The target was the EIIA component of an ascorbate-specific phosphotransferase system from Bacillaceae. Its site was a surface of loops and flanking helices, with a mixture of nonpolar, polar and charged side chains.

Target sequence: MKLNKEVIRVGQLASDWEEAVKQCGQLLIENGNVEARYVSAMVETVHTLGPYIVIAPGVALPHARPEDGVLQQGISVYILRKPVSFSSDKEAIVFIGLAAQNKVMHLNLMKAVAEVIGDSEQLVQLKKARTVREVQQLFDKESG

The starting design, a 74-residue minibinder with two helices: MKWYKRILKIIKKNMKEIPKNYLKKLKKKKFKNLKEEIELEKDFLEHYSFFFLLAIELKKKLKKKKKKKKKKKN

Predicted complex (target, then binder):
Amino acid sequence: MKLNKEVIRVGQLASDWEEAVKQCGQLLIENGNVEARYVSAMVETVHTLGPYIVIAPGVALPHARPEDGVLQQGISVYILRKPVSFSSDKEAIVFIGLAAQNKVMHLNLMKAVAEVIGDSEQLVQLKKARTVREVQQLFDKESG
Amino acid sequence: MKWYKRILKIIKKNMKEIPKNYLKKLKKKKFKNLKEEIELEKDFLEHYSFFFLLAIELKKKLKKKKKKKKKKKN
Repeated sequence: MKLNKEVIRVGQLASDWEEAVKQCGQLLIENGNVEARYVSAMVETVHTLGPYIVIAPGVALPHARPEDGVLQQGISVYILRKPVSFSSDKEAIVFIGLAAQNKVMHLNLMKAVAEVIGDSEQLVQLKKARTVREVQQLFDKESG
Repeated sequence: MKWYKRILKIIKKNMKEIPKNYLKKLKKKKFKNLKEEIELEKDFLEHYSFFFLLAIELKKKLKKKKKKKKKKKN
């Protein structure tokens, strides 16, 4: 999967998980993938159902429902310098925002995410990424 | 490869916790109308299906890696 530079930020700071999720979602807004209400829905879902978006050590996958304002499928990657806590045993330093219009698009995005976070060496490289290009290369390995 | 098993374990834990938290919210929340209840149910189903799909994809990749041990990739 090729990611443009507009959906990637590295070396960021956030005071808490809500700020990190909002900034991760803002990349999707600015790239035209989602409406602002989609990002509000991402945050509300964590408040309502808890921090289930933390699915790997240090990685969260913010997402909401397609009807909450998805315009085009896409992924954003927002990497912090310091992790933020969701709870005493859940924290994240990498935020991967997901927007999909339907189940087929969700599956395709899940495949791409699984390729990166499902490999421990690639996940370490993602957490330590200091440039946009390093993140792009991790997601683009299957295109070679 | 061990990494897929670690992520699958986390996903299974999350899939167990989502229904518990959903039920807690149902018991505590006094819904004023049916729309509020439907919206909570939609959020629950979206998150549960999300992790279910991710678990399926991780399992598929684990099976593909086992088969590739005996075949050259061209």

Nothing was tested experimentally; all structures and effects on binding were a model's predictions. Each step was applied to the current lead, initially the starting design. That design could not be placed reliably on the target, so what its residues touched was unknown.

The first step combined N14→D in the binder's first helix with E39→R and E46→P in its second. Predicted affinity was lower, and the edits were dropped. There were no dependable contacts to explain this, although proline lacks a backbone amide hydrogen and may have disturbed the second helix.

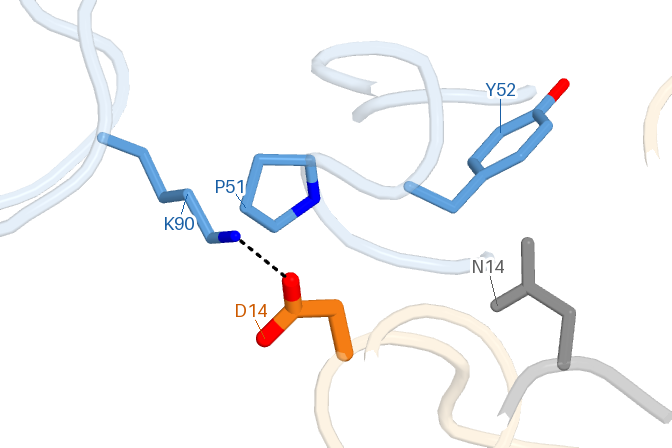
N14→D near target P51, Y52 and K90, with the old binder laid onto the new pose, the old side chain gray, the new one orange and target residues blue. Throughout, dashed lines are the polar contacts of just the one model drawn; only those that persist from model to model count as bonds in the text.

The second step made I18→A in the first helix and replaced two polar residues in the second with nonpolar ones, D43→L and H47→M. Predicted binding was essentially unchanged. The binder's placement remained uncertain, and the starting design stayed the current lead.

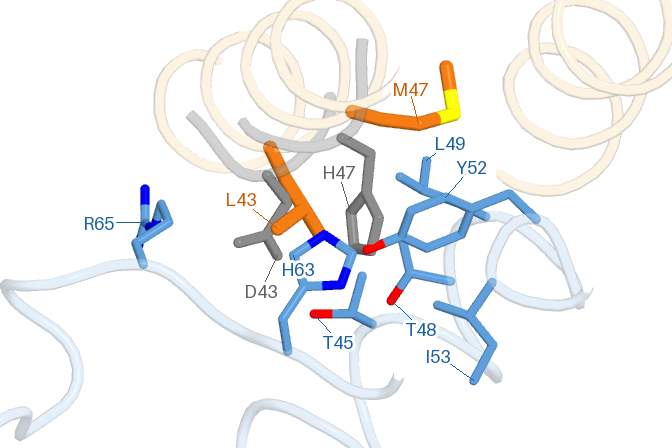
H47→M and D43→L among target residues including L49, Y52, H63 and R65.

The third step put a tyrosine on each helix, through I10→Y and F44→Y. It brought no appreciable predicted gain or loss and was set aside. No clear binding arrangement emerged from which to judge either ring.

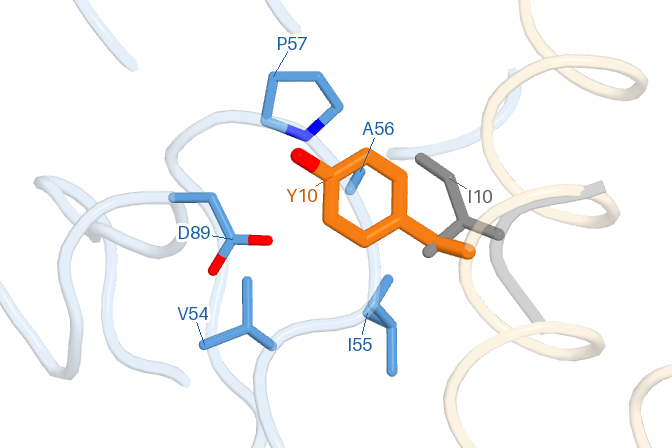
I10→Y beside target V54, I55, A56, P57 and D89.

In the fourth step, Y4→H shrank a ring near the binder's amino terminus, and E46→L removed a charge from the second helix. The pair was expected to hurt and was discarded. With the complex still poorly defined, the cause was unclear.

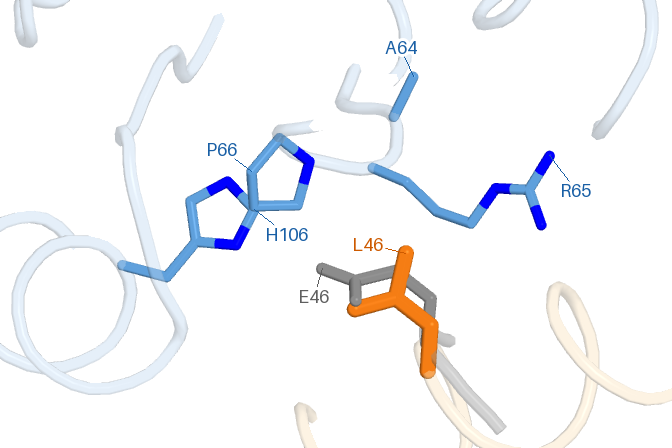
E46→L beside target A64, R65, P66 and H106.

The fifth step altered three charged binder residues: E17→D, K42→V and E57→G. Predicted binding was reduced, so none was kept. Aspartate, valine and glycine all favor helices less than the residues they replaced, a possible explanation in the absence of trustworthy contacts.

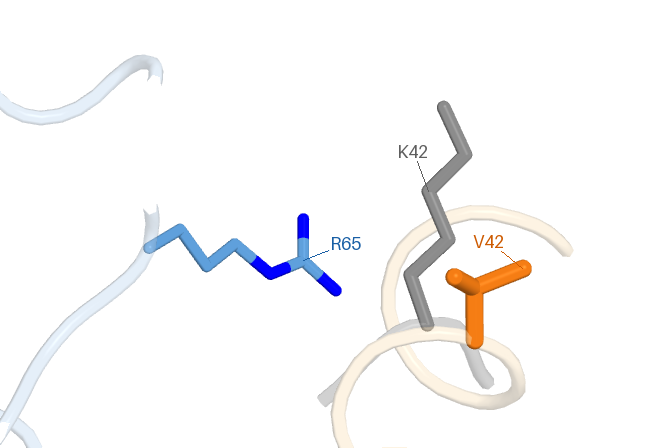
K42→V near target R65, with the old binder laid onto the new pose.

The sixth step stayed within the second helix, with F44→G, L58→M and K61→M. The result was a predicted loss, and the current lead stood. Glycine may have loosened the helix, but no reliable complex was available to show which edit mattered.

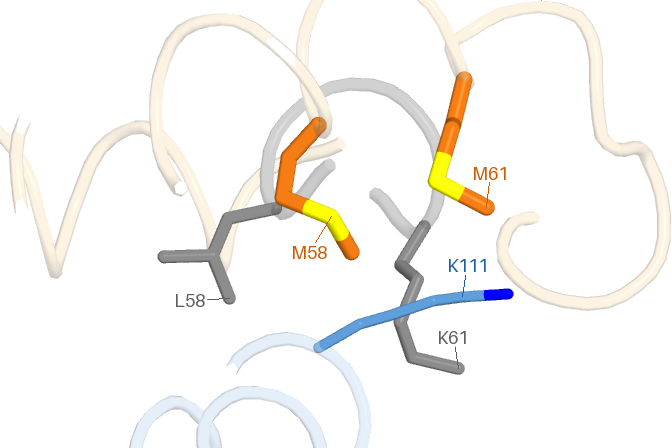
K61→M and L58→M near target K111, with the old binder laid onto the new pose.

The seventh step paired H47→M with F50→S, replacing two rings of unknown contacts about a turn apart on the second helix. The modelled interface improved, and this design became the current lead. The binder now had a well-defined position: its M47 rested against target L49, while its S50 hydrogen-bonded to target H63 and H106. A small hydroxyl group plausibly suited those histidines better than a bulky phenyl ring. H47→M had also appeared in the neutral second step, which hinted that serine mattered, but the accompanying edits differed and neither change was isolated.

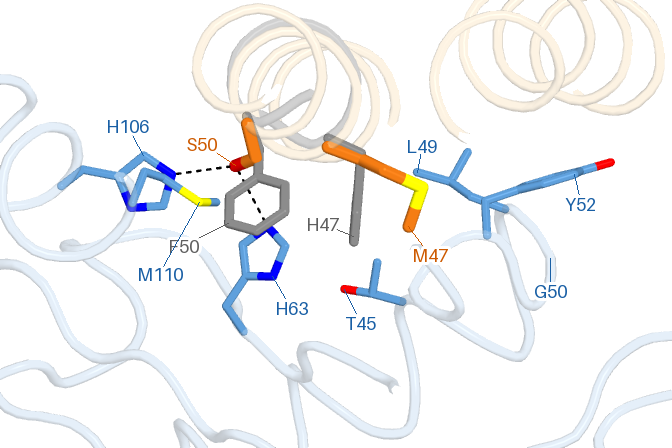
H47→M and F50→S among target residues including L49, Y52, H63 and H106.

The eighth step made I18→L and F44→D. In the current lead, binder I18 lay against target Y52, and binder F44 against target L49. Predicted affinity was lower, and the variant was dropped. It no longer docked convincingly. Putting a carboxylate beside a leucine was probably costly, though the altered branching at position 18 could also have contributed.

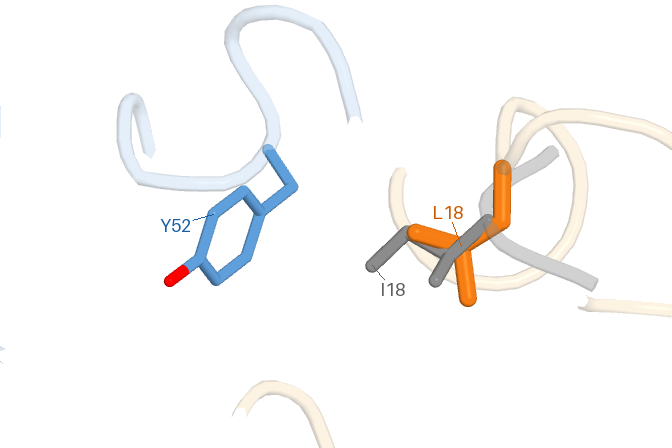
I18→L beside target Y52.

The ninth step combined N14→L, E39→R and L58→F. Binder N14 had hydrogen-bonded to target K90 and the backbone of Y52 and V54, while also leaning on Y52. Binder E39 had formed a salt bridge with target R65, and binder L58 had touched target A114. A large predicted loss followed, and the edits were rejected. The new contacts could not be read reliably, but leucine's side chain could not replace asparagine's hydrogen bonds, and arginine would have faced another positive charge. Either might have unseated the binder.

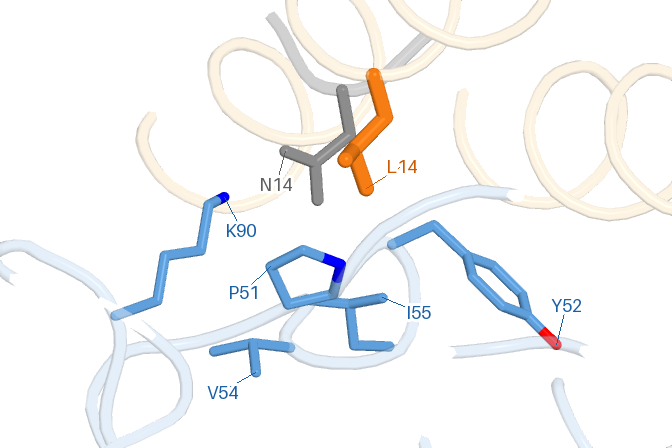
N14→L among target P51, Y52, V54, I55 and K90.

The tenth step introduced N21→R and E39→D. Binder N21 had touched target Y52 and hydrogen-bonded to the backbone of L49, while binder E39 had paired with target R65. Predicted binding stayed about the same, and the current lead was retained. The new R21 hydrogen-bonded to the backbone of the target's H47 and T48 and lay against L49, and the new D39 preserved the salt bridge. One set of interactions seemed to have been exchanged for a comparable one.

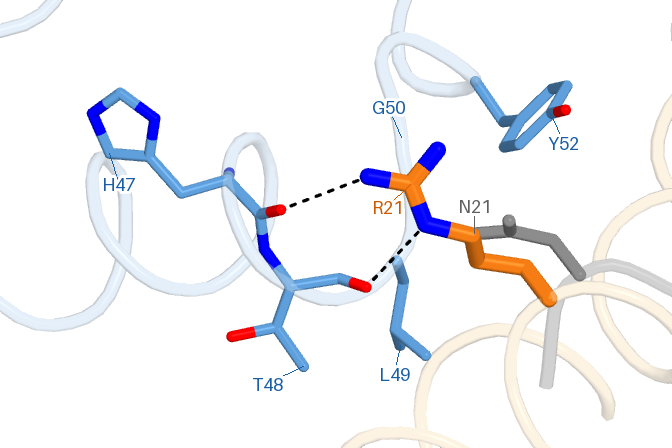
N21→R near target H47, T48, L49, G50 and Y52.

The eleventh step made I18→V, E39→K and L58→I, at positions that had contacted target Y52, R65 and A114, respectively. Together they were expected to hurt, and none was carried forward. The binder's placement became uncertain. A positive charge at position 39 had again accompanied a loss, consistent with repulsion from target R65, although the two nonpolar replacements might also have fitted less well.

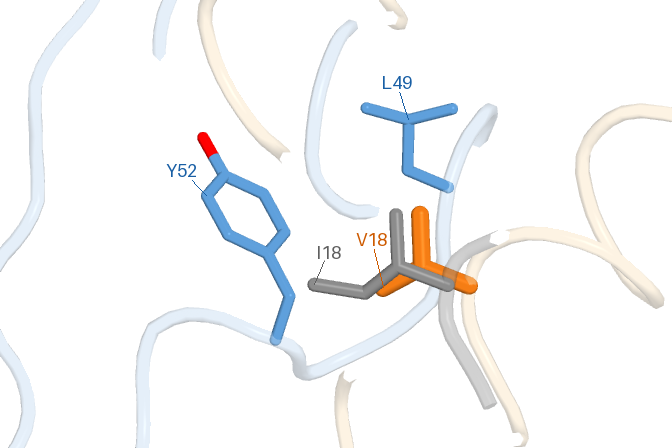
I18→V near target L49 and Y52.

The twelfth step added two aromatic rings, I10→F and M47→F. Binder I10 had nestled against target I55 and P57, and binder M47 against target L49. The modelled interface deteriorated sharply, so both edits were abandoned. No credible docking remained. The rigid rings may have crowded spaces that accommodated aliphatic chains, but their separate effects were unknown.

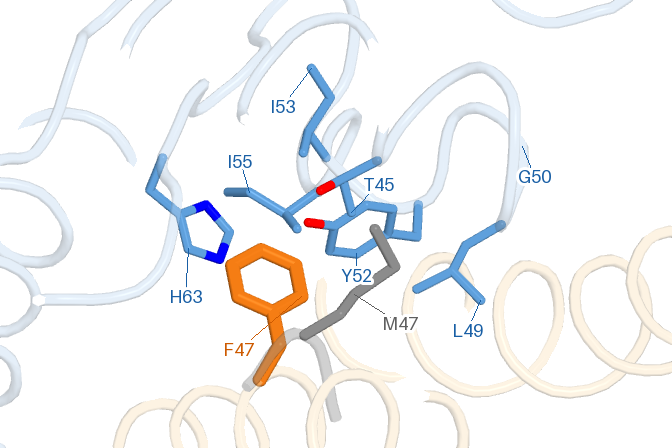
M47→F among target residues including T45, L49, Y52 and H63.

The thirteenth step joined F51→M with K61→L. Binder F51 had contacted target Y52, I53 and I55, while binder K61 had lain along target E115 and formed a salt bridge with it. Predicted affinity was much higher, making this the current lead. M51 retained only the contact with target I55, L61 met target A114 and E115, and binder R6 newly touched target P57. Flexible methionine may have fitted more comfortably than the ring, while leucine could cover alanine and the hydrocarbon part of glutamate. The gain belonged to the pair, and it came despite the loss of a salt bridge, an interaction often worth little when exposed to water.

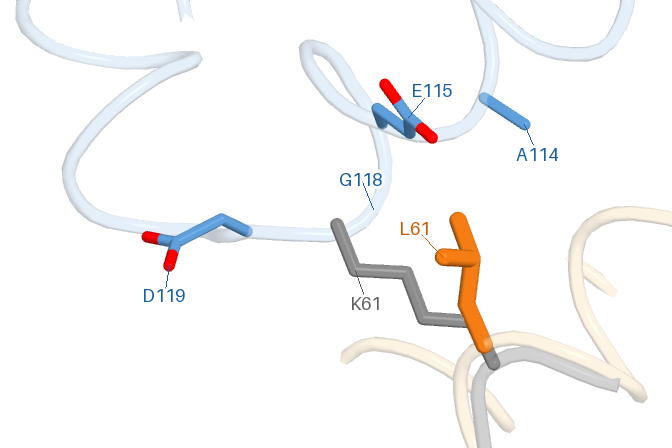
K61→L beside target A114, E115, G118 and D119.

The fourteenth step comprised W3→F, E46→A and E57→I. Binder W3 had covered target P57, G118, D119, S120 and L123 and hydrogen-bonded to the backbone of I117. Binder E46 had touched target R65, and binder E57 had touched target L107 and K111. This was a predicted gain, and all three edits entered the current lead.

F3 gave up target P57 and the hydrogen bond but kept the other contacts, A46 still met target R65, and I57 added target M110. Elsewhere, binder M47 gained target T45 and A64, while binder E17 drew away from target Y52, and binder L54 and L58 from target A114. Isoleucine probably suited the nonpolar surface of target L107 and M110, and alanine may have steadied the helix, though no single edit could be credited.

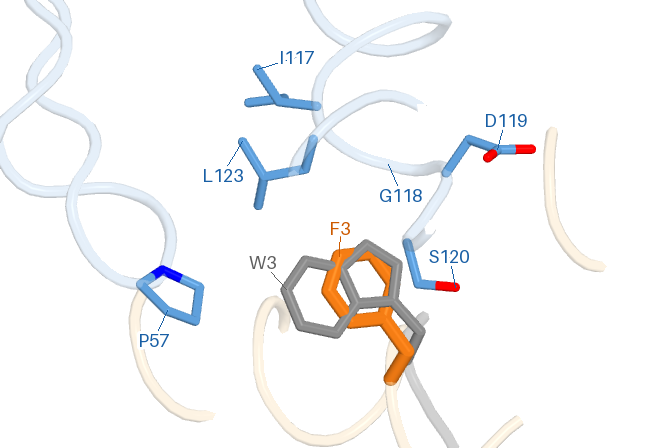
W3→F beside target P57, I117, G118, D119, S120 and L123.

The fifteenth step made K29→L and L58→V. Binder K29, in the connecting loop, had no lasting contact with the target, and binder L58 now only grazed target A114 and G118. Predicted binding was effectively unchanged, and the edits were not adopted. Neither new residue engaged the target consistently, although binder F3 picked up target P57. Both positions appeared peripheral in this design.

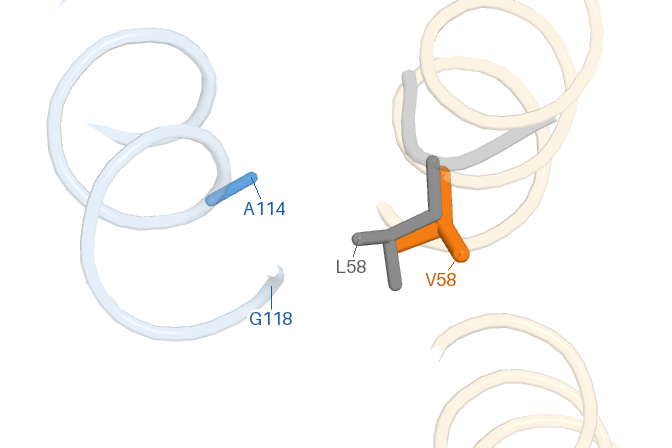
L58→V near target A114 and G118.

The sixteenth step changed the first helix through I7→V, I11→P and N14→G. Binder I7 had contacted target A56, binder I11 had brushed target I55, and binder N14 had held its hydrogen bonds to target Y52, V54 and K90. Predicted binding was greatly reduced, and the variant was discarded. It had no dependable position on the target. Proline and glycine a turn apart probably destabilized the helix, and glycine also removed the hydrogen-bonding side chain.

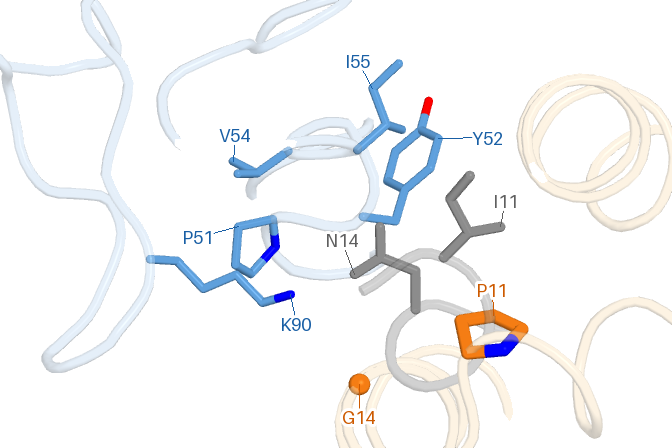
N14→G and I11→P near target P51, Y52, V54, I55 and K90.

The seventeenth step paired F3→E with S50→M. Binder F3 had rested on target G118, D119, S120 and L123, and binder S50 had bridged target H63 and H106. Predicted affinity was lower, leaving the current lead in place. E3 lost contact with target D119, and M50 lay against target H106 and M110 without serine's hydrogen bonds. Binder K65 also lost its salt bridge to target D119, although binder I7, I11 and L53 gained contacts with target I117, I55 and L107, respectively. The extra packing apparently could not offset the missing polar interactions and a negative charge brought near target D119.

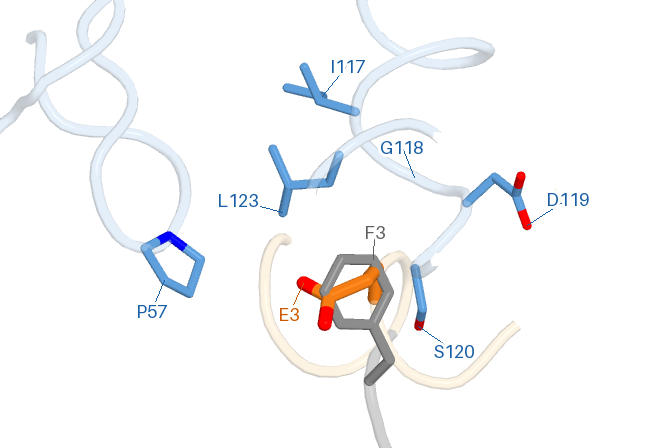
F3→E beside target P57, I117, G118, D119, S120 and L123.

The best design overall came from the fourteenth step. It carried W3→F, E46→A, H47→M, F50→S, F51→M, E57→I and K61→L, with a confidently modelled interface and much higher predicted affinity than the start.

Its sequence: MKFYKRILKIIKKNMKEIPKNYLKKLKKKKFKNLKEEIELEKDFLAMYSSMFLLAIILKKLLKKKKKKKKKKKN

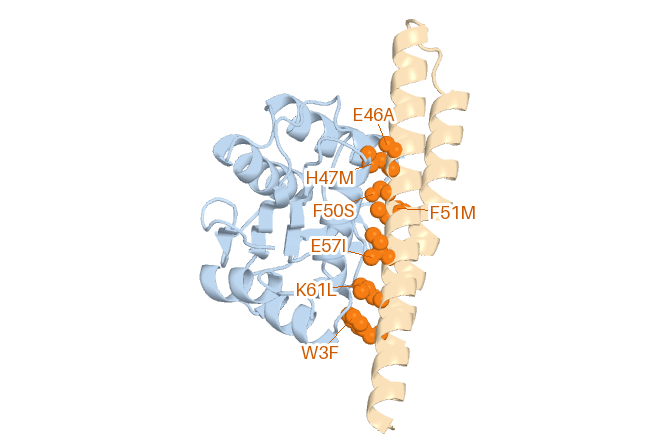
The whole final complex, with the target pale blue, the binder pale orange and side chains that differ from the start as orange spheres.

Taken together, the predictions favored two intact helices presenting nonpolar side chains around a few polar anchors, with the caveat that every edit was tested in combination. The apparent anchors were a small hydroxyl at binder position 50, for target H63 and H106, and asparagine at position 14, for target K90 and the backbone of Y52 and V54. An acid of either length at position 39 suited target R65.

For packing, the predictions favored flexible methionines at binder positions 47 and 51, over target L49 and I55, and isoleucines at 10 and 18 against the target loop from Y52 to P57. Aliphatic chains at binder positions 54, 57 and 61 followed the target helix from L107 to E115, and phenylalanine at position 3 covered the patch around target G118 and L123. The choices to avoid, judged by the combinations with predicted losses, were a positive charge at 39, acids at 3 or 44, a bulky residue at 50, phenylalanines at 10 and 47 together, replacement of binder N14, and proline or glycine within either helix.